Client: An arginine on a helix marks the site that interests me on nitrile hydratase subunit beta, from Rhizobiaceae.

The target sequence is: MNTANLQLEGLIMAVAAISDTLVAKGVVTHQEIAAALGQAERAVDRDNDHELSDSNRAATLFPIRVLLLANEAAQRGKTFTFSDYAELVGKLT

The starting nanobody is: QVQLVESGGGLVQVGGSLRLSCVVSGSVSILFTIGWYRQAPGKRREMVADIYLSGDTDYAGSVKGRFTISRDNAKKTSYLQMNNVKPEDTGVYYCRLFQDRYYWGQGTQVTVSS

Predicted complex (target, then binder):
């Protein structure tokens, strides 16, 4: 475990909190958040495969996938810890 | 570990329809990017359709409007609905899952007869 990973965790959860606040105030919907995150997911997934390993691509997608799961959970009125979301994303291996 | 099994392939007449299924099993709780690829004899494996965790989809130009990819996360299954099939759709269809790496199925044969 290193400091950069903890800082990334903090940043991801801060983005999720901001996203939830914007939805709660009626600025955007959960569906609009999912669409924006989906565009980011597609952009990373279709990036130049010749320069990124599968491992590096998966690592780049990790925060986007955590935020997609957090947005889905928030839509159902649930909130999980970062560890819960990271486990769901990372358990794929 | 992670295993993908395609089914639903077979013989179909030009203009007909066929539905392929891909069931994912093993030590995986959430399926992220799922795709369908195909390979005709003597040709490279080519992308047919992708569906992302978000639900967004991408299609090869040659199948857009005729094929539909979908997913059922509860069943860990992806479907490829093939409508108005053409002879050039003949080939082995592979399911692909992208998680930490690419995982591939064994493939299912689709043959379009005139």

Consultant: That is the target's Arg65. Numbering runs sequentially along each chain and follows no antibody scheme. The structures and binding outcomes are all predictions, with no measured affinities behind them.

Client: Each candidate is compared with the best design so far, the reference. What does F98Y in CDR3 do?

Consultant: It is expected to hurt. The change adds a hydroxyl to the ring, but neither this candidate nor the start has a reliable placement on the target, so contacts cannot explain the result.

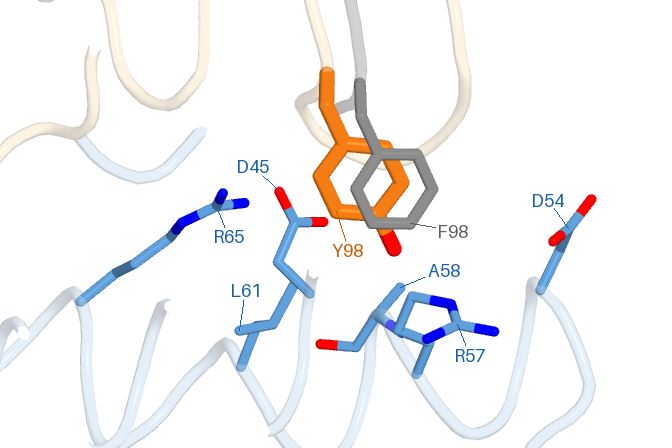
F98Y is shown near target Arg57, Leu61 and Arg65, with the old side chain gray, the new one orange and target residues blue. These views use one predicted model apiece and draw its polar contacts as dashes; a bond that most other predictions lack is treated as absent in the text.

Client: And the opposite swap further along CDR3, Y102F?

Consultant: That candidate is predicted to bind more weakly. The ring stays and its hydroxyl goes, but the binding geometry is too uncertain to identify a lost partner.

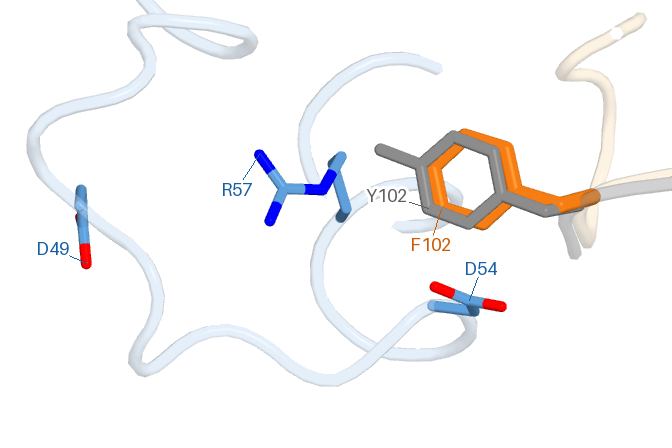
Y102F is shown with target Asp49, Asp54 and Arg57.

Client: What about S29L/I30S/T33D/Q99A, across CDR1 and CDR3?

Consultant: The predicted effect is negative. The set moves a hydrophobic side chain along CDR1, adds an acid and shortens binder Gln99. Without a dependable pose, I cannot single out a cause.

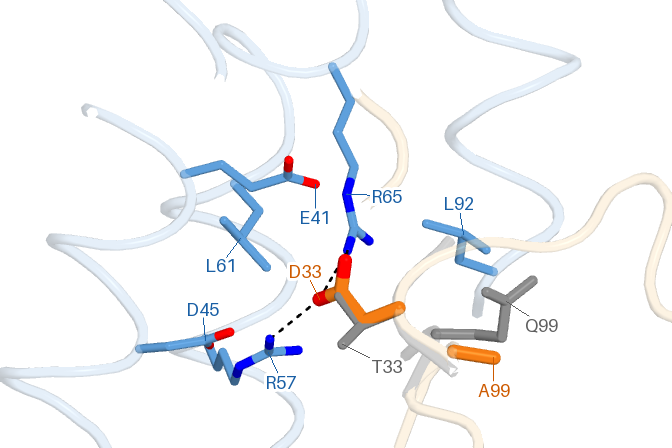
T33D and Q99A appear with target Glu41, Asp45, Arg65 and Leu92.

Client: How does I30V/Y52E/L53H/S54R fare?

Consultant: It is expected to be a weaker binder. CDR1 loses a little bulk and CDR2 becomes much more polar, but there are no trustworthy contacts to interpret.

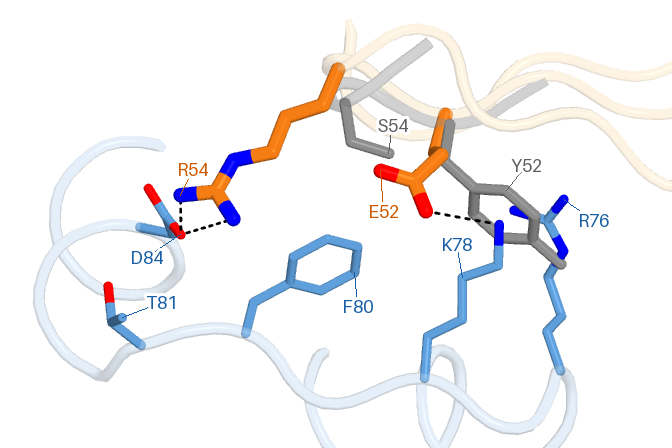
Y52E and S54R appear with target Arg76, Lys78, Phe80 and Asp84.

Client: And Q99D alone?

Consultant: This change is expected to hurt. A shorter, charged side chain replaces a neutral amide in CDR3, and the nanobody's placement remains unresolved.

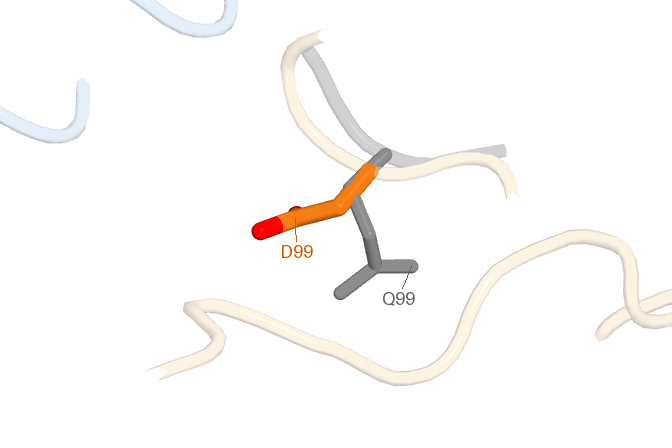
Q99D is shown with no target residue close enough to draw.

Client: What about an aspartate in CDR2, L53D?

Consultant: The candidate is predicted to bind more weakly. Losing a hydrophobic side chain may be the cost, though no reliable structure supports that inference.

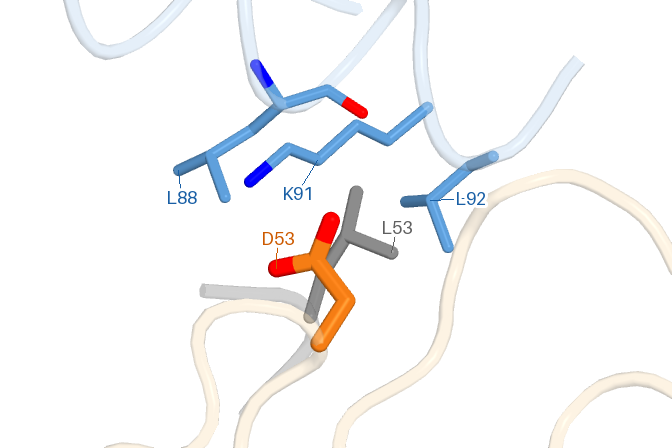
L53D is shown with target Leu88, Lys91 and Leu92.

Client: What does D58N, also in CDR2, do?

Consultant: Its predicted effect is negative. Asparagine keeps roughly the same size and removes the charge. The pose is still uncertain, and the starting design remains the reference.

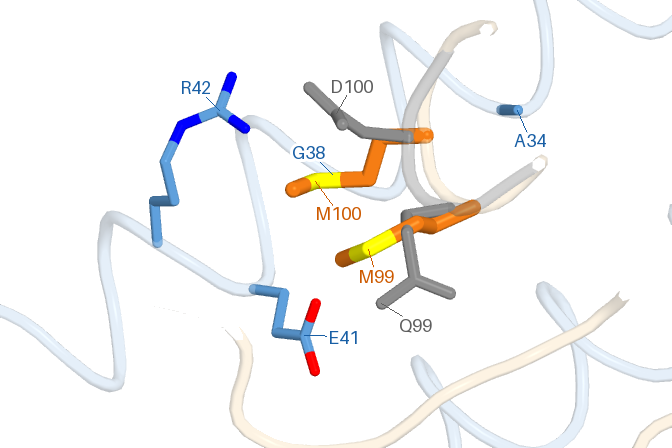
D100M and Q99M appear with target Ala34, Gly38, Glu41 and Arg42.

Client: Before D58N in the order comes I30Y/Q99M/D100M/Y102E. How does that compare with the start?

Consultant: It is expected to be a weaker binder. CDR1 gains a ring, while CDR3 gains methionines and trades its ring at 102 for an acid. As with D58N, no dependable contacts explain the outcome.

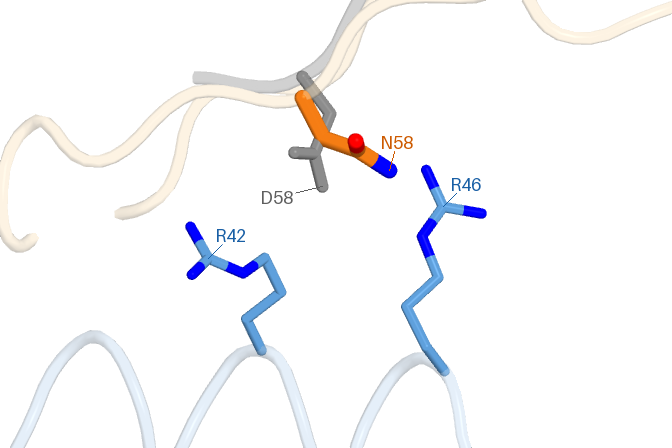
D58N is shown with target Arg42 and Arg46.

Client: And D58E?

Consultant: It is predicted to bind more tightly, and becomes the reference. Where the start has no credible pose, this candidate has one, with binder Glu58 forming a salt bridge to target Arg46. Glutamate keeps the charge that asparagine removes and reaches one carbon further than aspartate, so I infer that charge and reach both matter at this stage.

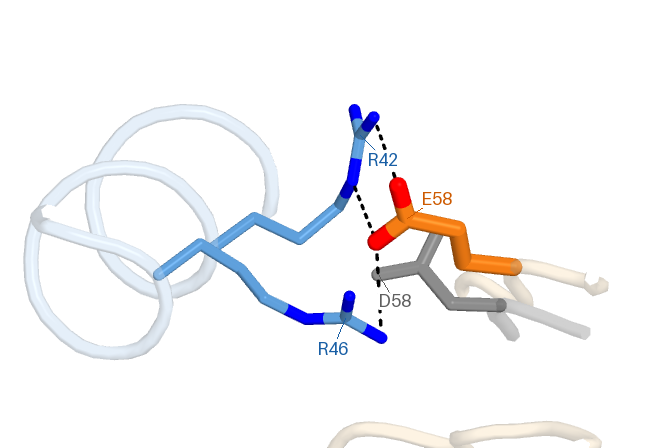
D58E is shown with target Arg42 and Arg46.

Client: From there, what does V28I/T33S/E58D/Q99I do?

Consultant: The predicted effect is negative. In the reference, binder Val28 and Gln99 rest against target Leu92, Gln99 makes a backbone hydrogen bond with target Arg65, and binder Thr33 hydrogen-bonds to target Glu41. The candidate alters all of these, shortens the acid that reaches target Arg46, and can no longer be placed reliably. Undoing D58E is a plausible cause, but the other changes may contribute.

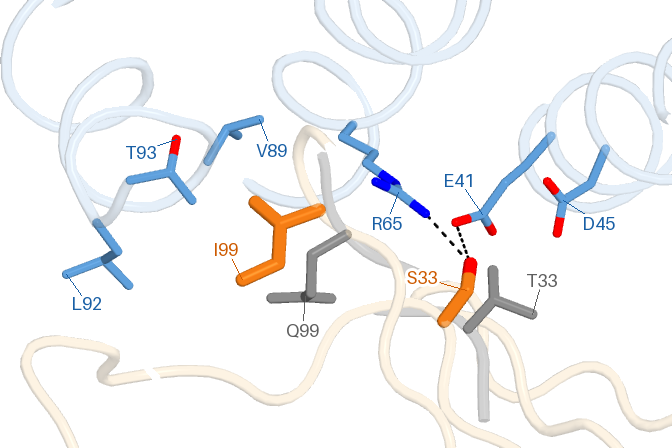
T33S and Q99I appear with target Glu41, Asp45, Arg65 and Leu92.

Client: How about S27A/F98Y/D100N/Y102F?

Consultant: That is expected to be a much weaker binder. In the reference, binder Phe98 lies against target Arg57 and Leu61, and binder Tyr102 hydrogen-bonds to target Asp45. Target Leu92 meets binder Asp100 and just grazes Ser27. The candidate has no dependable pose. F98Y and Y102F are each unfavorable on the starting design, which makes them suspects, though neither is isolated here.

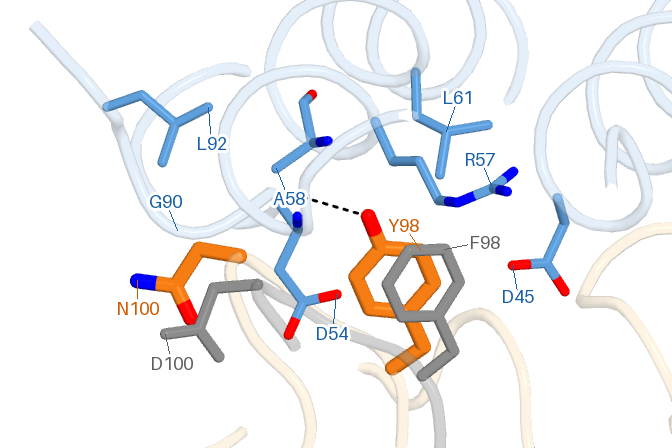
F98Y and D100N appear with target Asp54, Arg57, Leu61 and Leu92.

Client: What happens with F98P?

Consultant: It is expected to hurt badly. Besides its contacts with target Arg57 and Leu61, binder Phe98 makes a backbone hydrogen bond with target Arg65. Proline removes the aromatic ring, constrains the backbone and lacks an amide hydrogen, and the placement becomes uncertain. Since tyrosine also fares worse, this position seems to prefer a plain nonpolar ring.

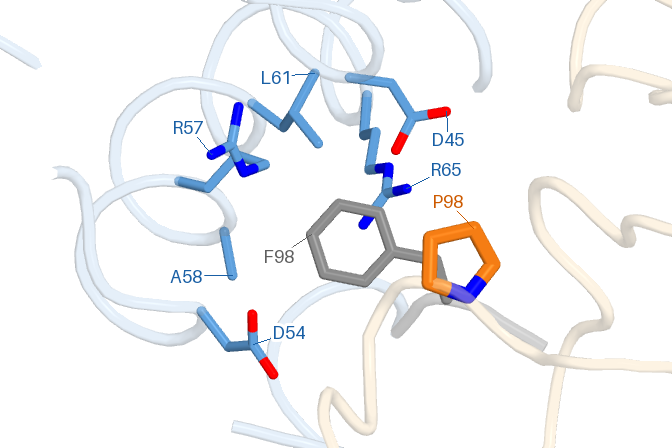
F98P is shown with target Arg57, Ala58, Leu61 and Arg65.

Client: And Y102W?

Consultant: This candidate is predicted to bind far more weakly. Binder Tyr102 hydrogen-bonds to target Asp45 and leans on target Asp54, whereas tryptophan yields no convincing pose. Its greater bulk or its lack of a hydroxyl may suit this acidic patch poorly.

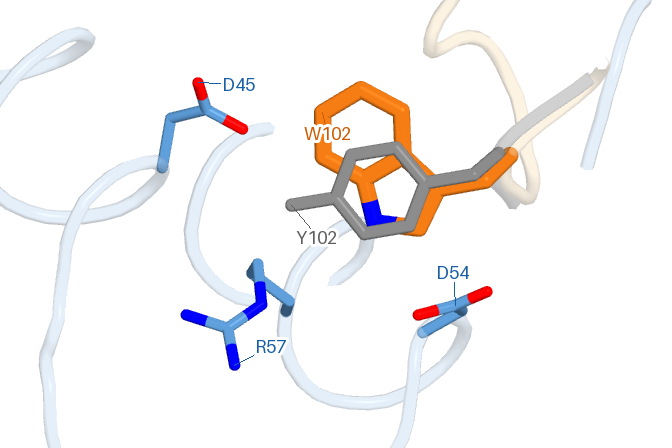
Y102W is shown with target Asp45, Asp54 and Arg57.

Client: What about Y102T?

Consultant: It is expected to help, and joins D58E in the reference. Binder Thr102 gives up tyrosine's bond to target Asp45 and engages target Asp54 through both backbone and side-chain hydrogen bonds. Elsewhere, binder Thr33 gains a hydrogen bond to target Asp45, and binder Asp50 no longer sits close to that like charge. Given the phenylalanine and tryptophan results, I infer that a hydroxyl is useful at 102 and a ring is dispensable.

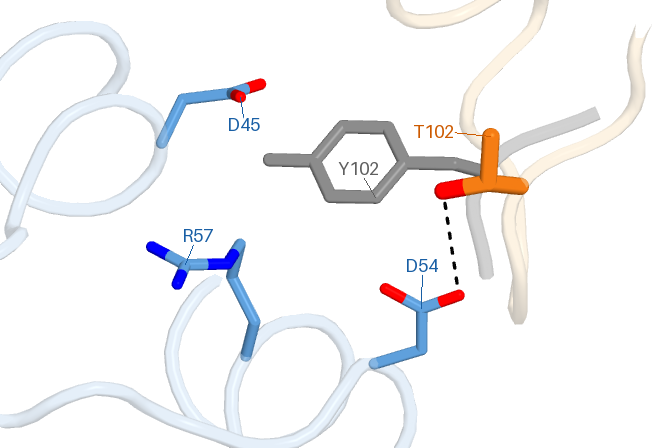
Y102T is shown with target Asp45, Asp54 and Arg57.

Client: How does T33K/Y52F/T57L/D100N compare with that?

Consultant: It is expected to be a stronger binder, and all these changes carry forward. In CDR1, Lys33 replaces threonine's hydrogen bond with salt bridges to target Asp45 and Asp47, a natural match for an acidic loop. In CDR2, Phe52 keeps tyrosine's packing against target Glu41, Arg42 and Asp45 but loses its hydrogen bond to target Arg46. Binder position 57 has no persistent contact either way, and position 100 only brushes target Asp54, Ser55 and Ala58 before and after.

Elsewhere, binder Phe32 gains contact with target Leu69 and Leu88, and framework Tyr37 gains a hydrogen bond to target Asp47. Binder Glu58 loses its salt bridge to target Arg46, so that pairing appears dispensable by now. The lysine is an attractive explanation for the gain, but no candidate tests it alone.

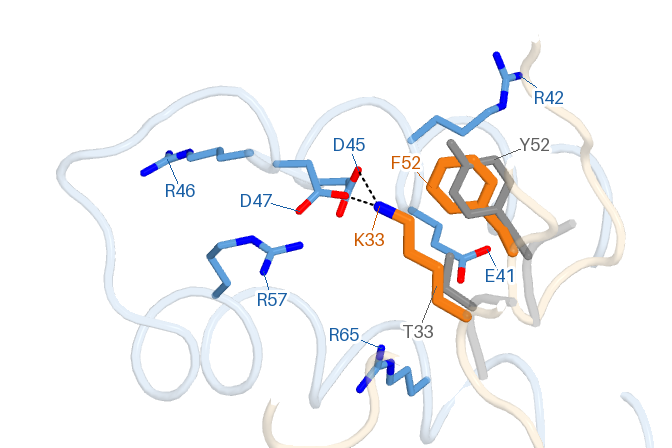
Y52F and T33K appear with target Glu41, Arg42, Asp45, Arg46 and Asp47.

Client: And R101K in CDR3?

Consultant: The predicted effect is about neutral, so the reference keeps Arg101. Both side chains are positive and only skim target Asp54, which probably leaves little to gain or lose.

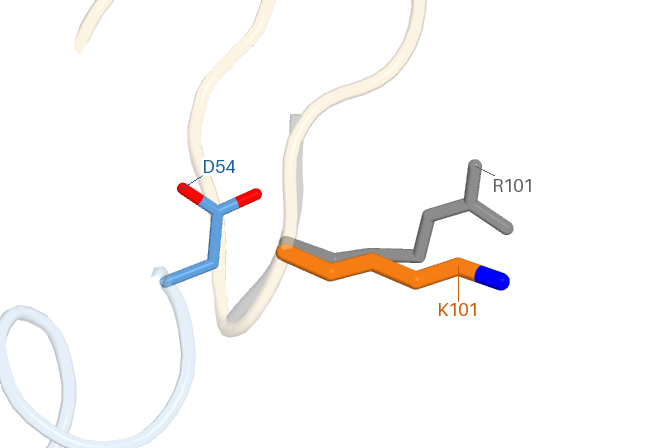
R101K is shown with target Asp54.

Client: Which design comes out best overall?

Consultant: The one carrying T33K/Y52F/T57L/D58E/D100N/Y102T. It is predicted to bind far more tightly than the start, although confidence in its modelled interface is only moderate.

Its sequence is: QVQLVESGGGLVQVGGSLRLSCVVSGSVSILFKIGWYRQAPGKRREMVADIFLSGDLEYAGSVKGRFTISRDNAKKTSYLQMNNVKPEDTGVYYCRLFQNRTYWGQGTQVTVSS

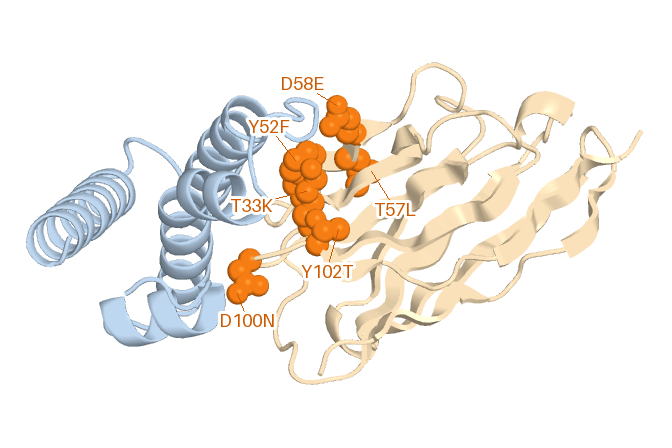
The whole final complex shows the target in pale blue and the binder in pale orange, with side chains that differ from the start as orange spheres.

Client: So what does this target want from a binder?

Consultant: The predictions favor positive charges and hydrogen-bond donors facing the target's acidic loop. Binder Lys33 pairs with Asp45 and Asp47 there, while binder Arg96 and Tyr37 also engage Asp47. A small hydroxyl-bearing residue at binder position 102 suits target Asp54.

On the helices, they favor hydrophobic side chains. Binder Ile30 and Phe32 cover target Leu69 and Leu88, binder Leu53 meets target Arg65 and Leu68, and binder Phe98 lies against target Arg57, Ala58 and Leu61. Backbone hydrogen bonds tie binder positions 98 and 99 to target Arg65. In CDR2, Phe52 rests on target Glu41 and Arg42, with binder Ser54 hydrogen-bonding to the former and binder Asp56 forming a salt bridge with the latter. Several of these roles rest on the modelled structure alone.

The predictions argue against proline or tyrosine at binder position 98, phenylalanine or tryptophan at 102, and aspartate at 53 or 99. At 58 they prefer glutamate to aspartate or asparagine, at least in the starting design. Some like charges remain close and may carry a cost: binder Asp50, Glu58 and Arg96 sit near target Asp47, Asp45 and Arg57, respectively.